Scientist: The binder covers a helical face of the late competence development protein ComFB from Planktothrix, where arginines and lysines surround a hydrophobic patch. It is an 80-residue minibinder, and these are the starting sequences.

Target: MKNIQQNEPVYGFRNAMEELALEELERQLQNLPPELVQSINQIDVITYALNRLPPLYASTEEGYQWQQQQARKSMKGFIYRMIKLSIKVSQRQGKVFSIPLKVSQQLIGQDLKFLSENS

Binder: MEREKRLFKIAKRIKKLGLEAGDYRAFNRMTDDELEAFVVLLDDLEEEGKTPKELAEIAKDFGERYPDVYNEFMRYLRRR

Backbone model:
Amino acid sequence: MKNIQQNEPVYGFRNAMEELALEELERQLQNLPPELVQSINQIDVITYALNRLPPLYASTEEGYQWQQQQARKSMKGFIYRMIKLSIKVSQRQGKVFSIPLKVSQQLIGQDLKFLSENS
Amino acid sequence: MEREKRLFKIAKRIKKLGLEAGDYRAFNRMTDDELEAFVVLLDDLEEEGKTPKELAEIAKDFGERYPDVYNEFMRYLRRR
């Protein structure tokens, strides 16, 4: 009868800092020479930064929007400097053989997919 | 070698700001990550138009995770 192919939302919790950090990373990469961008492991950058930025978990759409609004007002500079630091740290790290972490498609949002392709 | 080049560049930048940069022992004890964090703060210190109060607030972003960087930056800020 009706189309059940409407994408049902996945309910749960999210860290609002993830989107804010990704936005800032994208912004800063646009200001770098392409050869430097190619040398940056963007997944390493974002994981370094997220481990050092305060988590902003929310369980509702209203809470998520509120967390982002407050962080944009009061934490923009902090996010900026942490991403800037994370890029510098990534550029300085030597090449170490490591096995990239596989992503479970049920647990991780799609926003990180394009970053892993550039690693 | 690469670390020594970074320490030299940090010292040059401090000297250009007119600050006393004769004792590098604090920097020699810092990890590579801490040195990069100090460089991030130097970028802000070099910008015109920031007050000492604004710079002190900026440095607090690293106070919890990088207390040695914060403390060393505040030493230079207080001399300005």

Colleague: The structures and binding effects all come from prediction, so they are informed guesses rather than measurements. Each candidate is compared with the reference, meaning the best design so far.

Scientist: Binder Asp43, on helix 3, lies against the target's Lys84 and forms a salt bridge with it. What does Asp43Glu do?

Colleague: It is predicted to diminish binding sharply, leaving no reliable bound arrangement. The charge is unchanged, so the extra methylene may misplace the carboxylate in this setting.

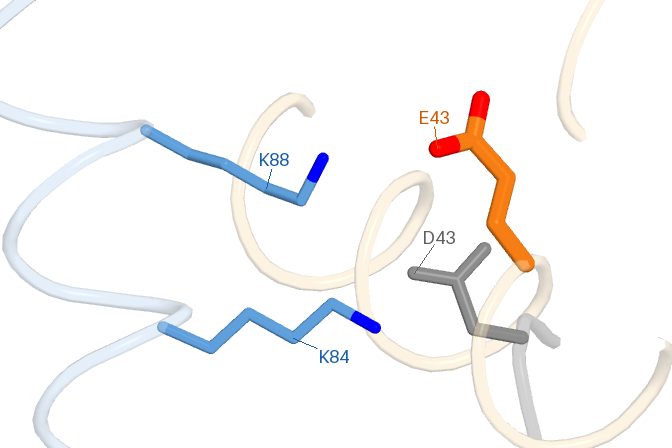
Asp43Glu overlaid on the reference pose near target Lys84 and Lys88, with the old side chain gray, the new one orange and target residues blue. Here and below, any dashes link polar atoms that lie close in one sampled model; the description keeps to bonds found in a majority of the models.

Scientist: Binder Asp33, also on helix 3, hydrogen-bonds to target Tyr48 and touches Val89. How does Asp33Met fare?

Colleague: It is predicted to be very damaging, and the binder's placement becomes uncertain. Methionine probably cannot replace the carboxylate as a partner for the tyrosine hydroxyl.

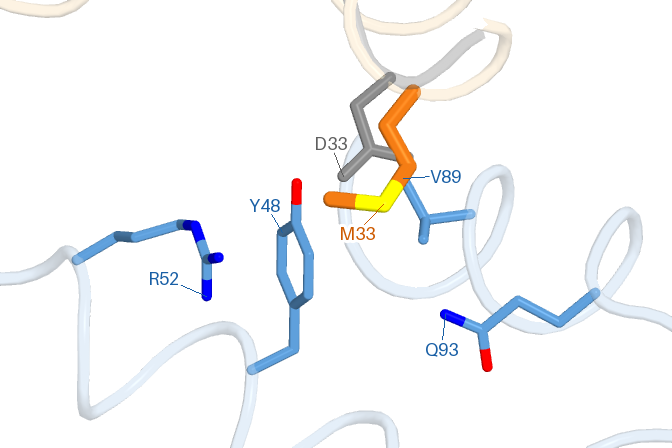
Asp33Met overlaid on the reference pose near target Tyr48, Arg52, Val89 and Gln93.

Scientist: On helix 4, binder Phe62 rests against target Arg81, Met82 and Leu85. What about Phe62Gly?

Colleague: That is predicted to be strongly deleterious, with no convincing complex. Removing the ring presumably leaves a hollow over the hydrophobic patch, and glycine also tends to destabilize helices.

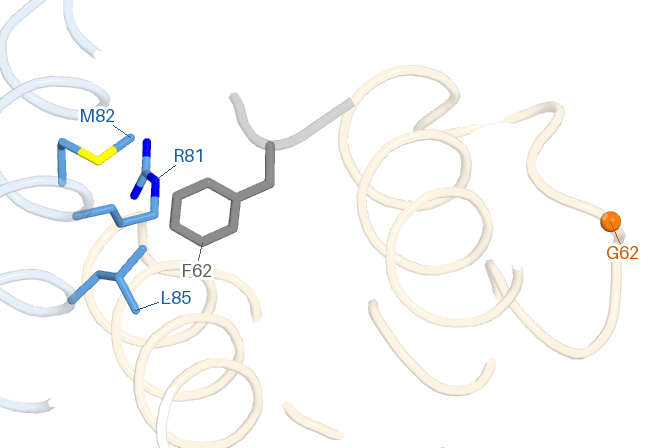
Phe62Gly overlaid on the reference pose near target Arg81, Met82 and Leu85.

Scientist: Back at binder Asp33, beside target Tyr48 and Val89, what happens with Asp33Leu?

Colleague: Binding is predicted to diminish greatly, again without a dependable pose. Leucine is close to aspartate in shape, so this and the methionine result suggest that the site needs polarity or charge.

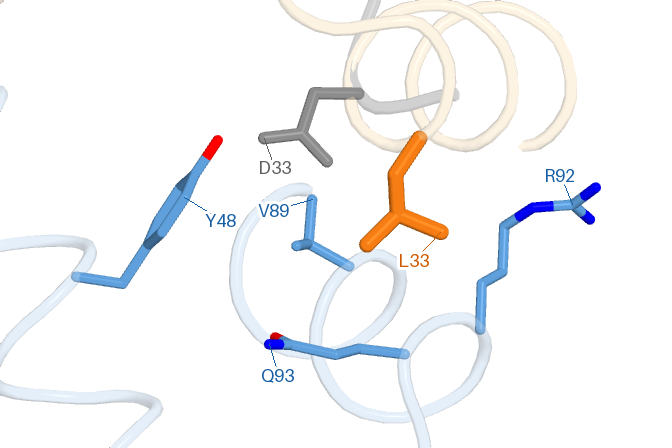
Asp33Leu with target Tyr48, Val89, Arg92 and Gln93.

Scientist: Binder Ala37, on helix 3, sits against target Leu85. How does Ala37Lys do?

Colleague: It is predicted to be severely damaging, and no clear docking emerges. A long, charged side chain probably fits badly where a methyl group meets a leucine.

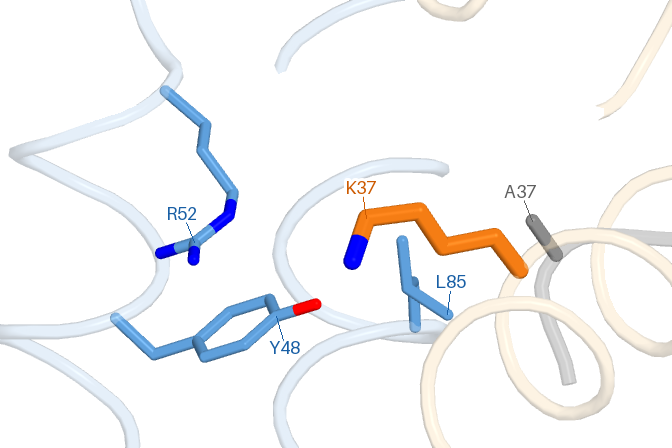
Ala37Lys overlaid on the reference pose near target Tyr48, Arg52 and Leu85.

Scientist: One turn along, binder Val40 nestles among target Arg81, Lys84, Leu85 and Lys88. And Val40Tyr?

Colleague: The replacement is predicted to be highly deleterious, with no trustworthy binding mode. Valine is already closely surrounded, so a large ring may push the helices apart.

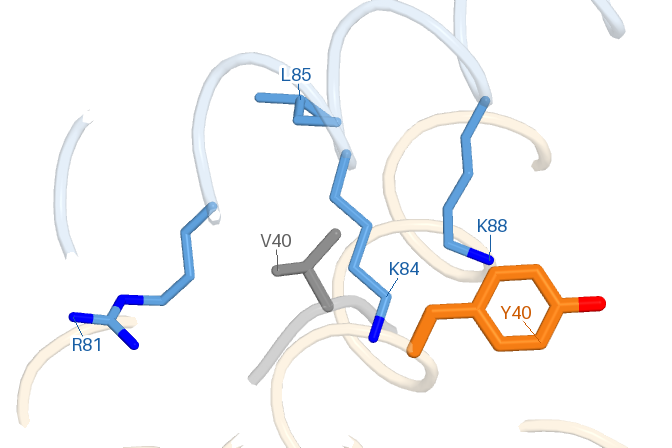
Val40Tyr overlaid on the reference pose near target Arg81, Lys84, Leu85 and Lys88.

Scientist: Binder Tyr66, in the loop after helix 4, hydrogen-bonds to target Tyr48 and Arg52 and touches Leu85. What does Tyr66Phe give?

Colleague: It is predicted to diminish binding. The ring still contacts those residues, but its hydrogen bonds are gone and the binder shifts. Target Tyr48 now bonds to binder Glu34 instead of Asp33, while target Arg92 loses binder Arg6 as a neighbor and meets Asp33. The hydroxyl seems to help hold the binder in register.

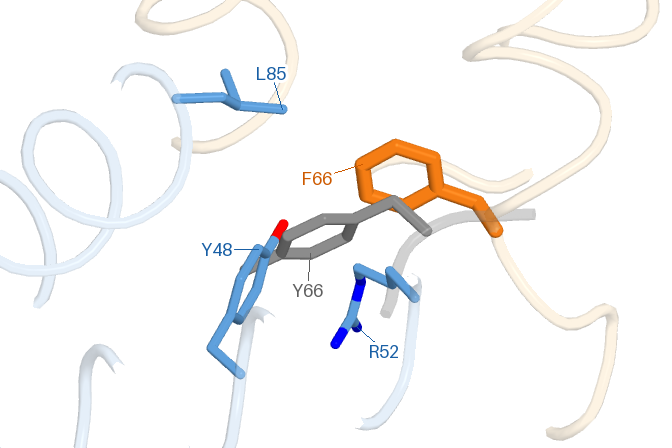
Tyr66Phe near target Tyr48, Arg52 and Leu85, with the old binder overlaid on the new pose.

Scientist: Binder Ile58, on helix 4, leans on target Arg81. What about Ile58Met?

Colleague: That is predicted to be damaging. Methionine keeps the contact, and binder Asp32 and Asp33 even gain salt bridges to target Arg92, so the contacts don't explain the loss.

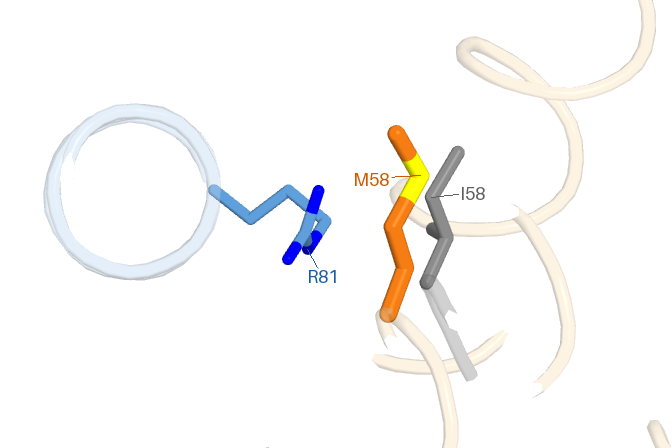
Ile58Met with target Arg81.

Scientist: Returning to binder Phe62, over target Arg81, Met82 and Leu85, how does Phe62Tyr fare?

Colleague: It is predicted to boost binding, and this candidate becomes the reference. Tyrosine keeps Arg81 and Met82 but leaves Leu85, and the binder shifts. Binder Asp43 gains a salt bridge to target Arg92, and binder Asp44 gains one to target Lys84. Binder Val40 leaves target Arg81, and binder Arg6 moves away from the like charge of Arg92. The benefit plausibly comes from keeping a ring here while improving charge pairing elsewhere.

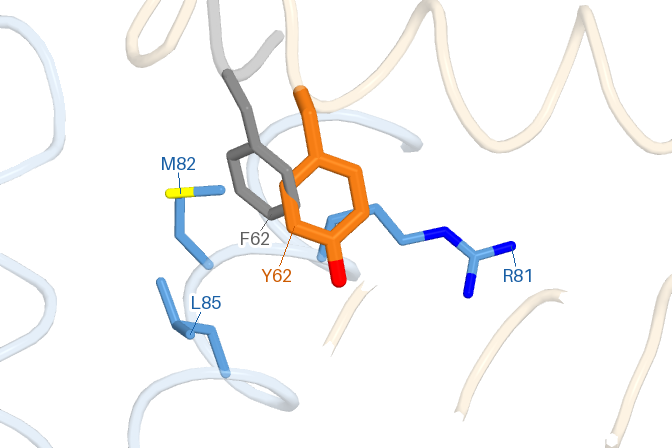
Phe62Tyr with target Arg81, Met82 and Leu85.

Scientist: Binder Ala37 now only grazes target Leu85. What does Ala37Glu do?

Colleague: It is predicted to be very deleterious, leaving the pose unresolved. Both charges fare badly here, which suggests too little room or a cost for burying a charged group.

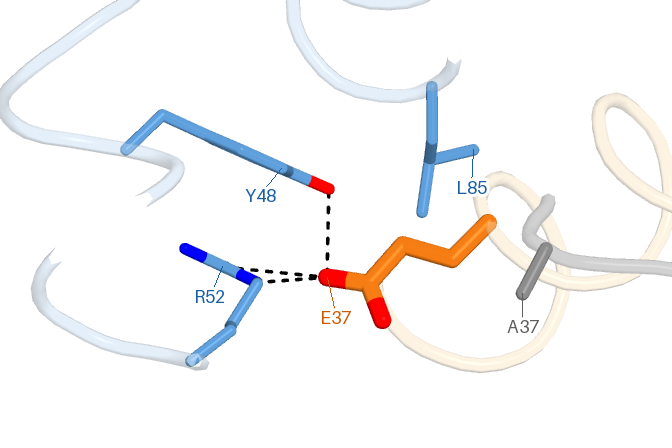
Ala37Glu with target Tyr48, Arg52 and Leu85.

Scientist: Binder Glu64, on helix 4, lies against target Phe78. And Glu64Ile?

Colleague: This one is predicted to be advantageous, and it joins Tyr62 in the reference. Isoleucine keeps the Phe78 contact, though binder Asp61 loses its salt bridge to target Arg81. A branched hydrocarbon probably suits the aromatic ring better than a carboxylate does.

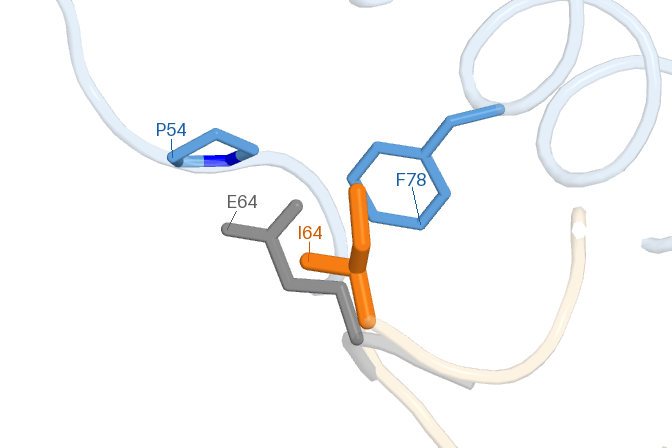
Glu64Ile with target Pro54 and Phe78.

Scientist: Binder Asp43 now touches target Lys88 and forms salt bridges with it and Arg92. What does Asp43Glu do in this setting?

Colleague: Here it is predicted to be beneficial, and the reference takes it on. Glutamate keeps those salt bridges, binder Asp44 gains one to target Lys88, and binder Asp61 meets target Phe78. Position 43 has different partners since the binder shifted, and the longer reach may suit them better than it suits Lys84. The same replacement can have opposite effects in different backgrounds.

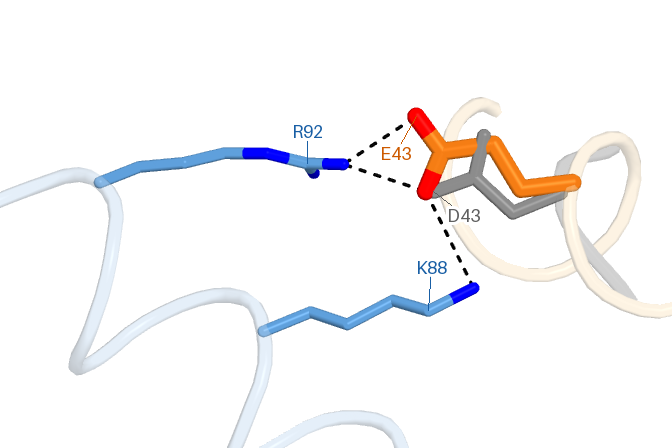
Asp43Glu with target Lys88 and Arg92.

Scientist: In this reference, binder Tyr66 hydrogen-bonds to target Arg52 and contacts Met82 and Leu85. How does Tyr66Phe do here?

Colleague: It is predicted to diminish binding drastically, and no credible complex remains. Only the hydroxyl is removed, so its bond to Arg52, present in both backgrounds, looks like an anchor.

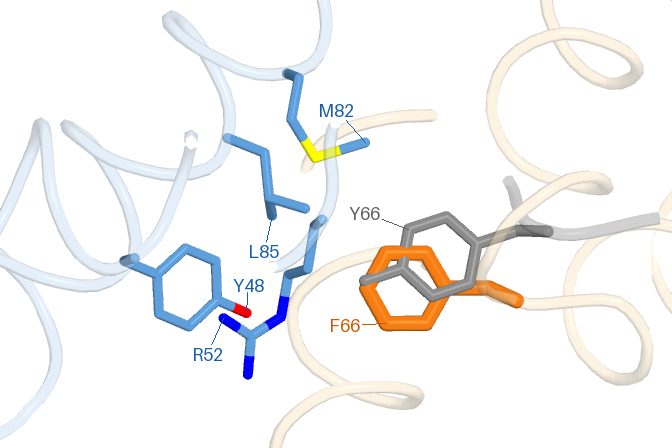
Tyr66Phe with target Tyr48, Arg52, Met82 and Leu85.

Scientist: Binder Lys53, on helix 4, has no lasting contact with the target. What about Lys53Glu?

Colleague: It is predicted to be neutral, so the reference keeps lysine. Glutamate finds no partner either, and reversing a charge this far from the target apparently matters little.

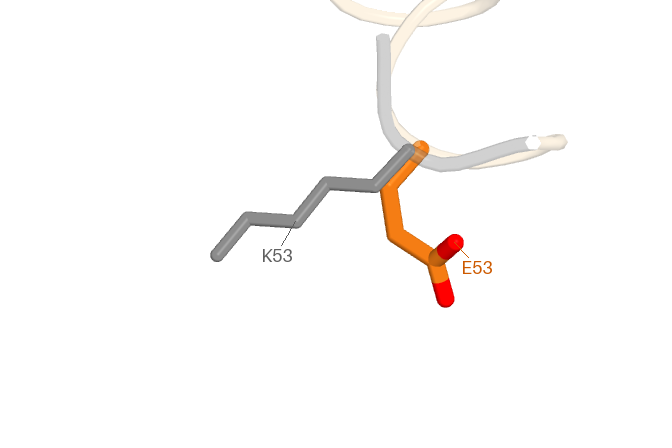
Lys53Glu, with no target residue close enough to be drawn.

Scientist: Binder Asp44, on helix 3, forms salt bridges with target Arg81, Lys84 and Lys88. What happens with Asp44Tyr?

Colleague: That is predicted to be highly damaging, with the binder's position left in doubt. A bulky, neutral ring likely crowds this positive cluster while removing its countercharge.

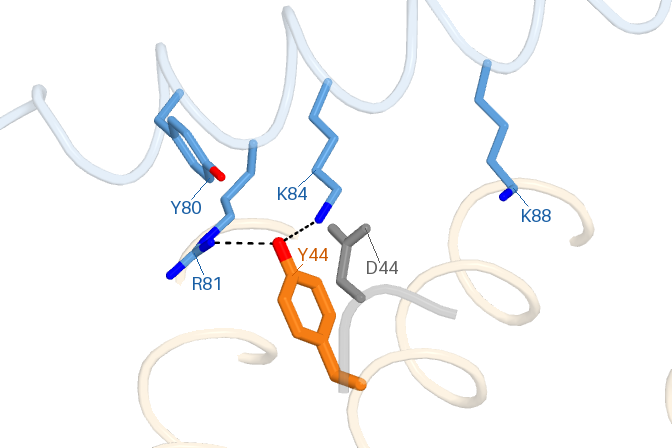
Asp44Tyr with target Tyr80, Arg81, Lys84 and Lys88.

Scientist: Binder Asp61, on helix 4, touches target Gly77, Phe78 and Arg81. And Asp61Asn?

Colleague: It is predicted to be strongly deleterious, with no settled arrangement. The size hardly changes and the reference has no salt bridge here, so the contacts don't explain it well. Looser attraction to Arg81 may still matter.

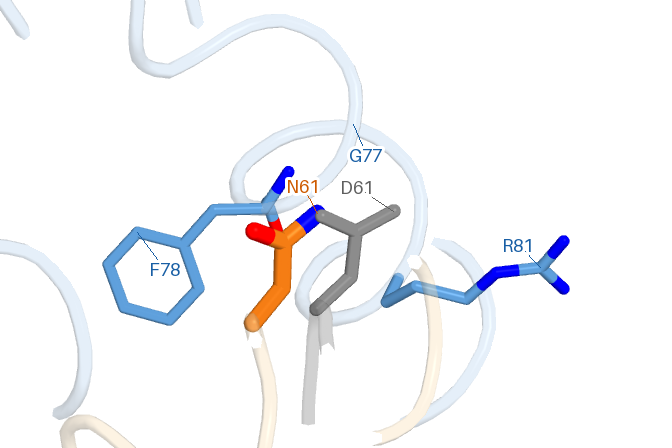
Asp61Asn overlaid on the reference pose near target Gly77, Phe78 and Arg81.

Scientist: Binder Glu43 pairs with target Lys88 and Arg92. How does Glu43Leu fare?

Colleague: Binding is predicted to diminish steeply, and the docking becomes unreliable. Leucine cannot form salt bridges, which is probably what this position contributes.

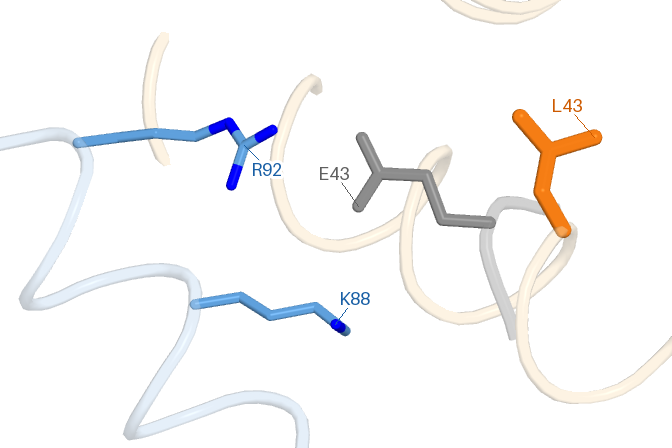
Glu43Leu with target Lys88 and Arg92.

Scientist: Binder Asn71, on helix 5, makes no consistent contact with the target. What does Asn71Lys do?

Colleague: It is predicted to be tolerated, with no real gain, so the reference stays. Lysine also makes no stable contact, and binder Asp61 loses touch with target Arg81 at no evident cost. Position 71 appears to lie outside the interface.

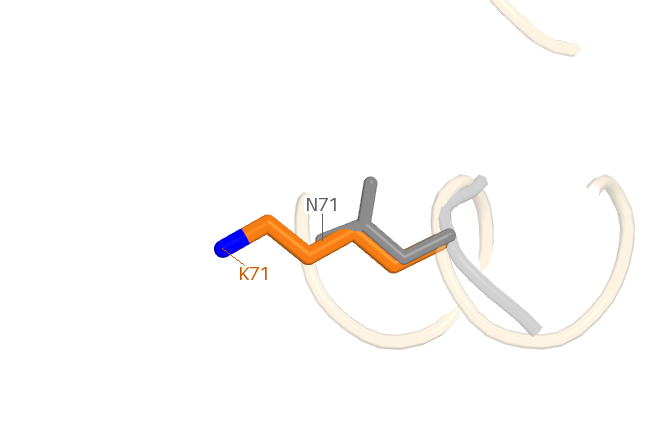
Asn71Lys, with no target residue close enough to be drawn.

Scientist: Which design comes out best overall?

Colleague: The one carrying Phe62Tyr, Glu64Ile and Asp43Glu. It is predicted to bind far better than the start, with a confidently modelled interface.

Final binder: MEREKRLFKIAKRIKKLGLEAGDYRAFNRMTDDELEAFVVLLEDLEEEGKTPKELAEIAKDYGIRYPDVYNEFMRYLRRR

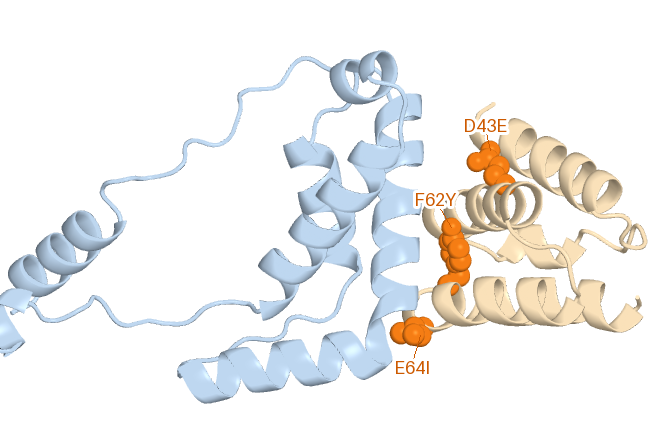
The whole final complex, with the target pale blue, the binder pale orange and the side chains that differ from the start as orange spheres.

Scientist: So what does this target want from a binder?

Colleague: The predictions favor an acidic stripe on binder helix 3, where Glu36, Glu43, Asp44, Glu47 and Glu48 meet the target's Arg81, Lys84, Lys88 and Arg92. Of those, only positions 43 and 44 are probed by replacements, and the preferred length at 43 depends on the pose. Binder Asp33 adds a hydrogen bond to target Tyr48 and a salt bridge to target Arg52.

Around the target's Phe78, Met82 and Leu85, they favor fitted packing: a small binder residue at 37, compact valine at 40, an aromatic ring at 62, preferably tyrosine, and isoleucine at 64. Binder Tyr66 is favored with its hydroxyl intact for target Arg52, and binder Ile58 and Asp61 are favored beside target Arg81.

They disfavor neutral replacements for the binder's acids at 33, 43, 44 and 61, long charged side chains at 37, a bulky ring at 40 and removal of the ring at 62. Changing the charge away from the interface, at binder positions 53 and 71, is predicted to do little.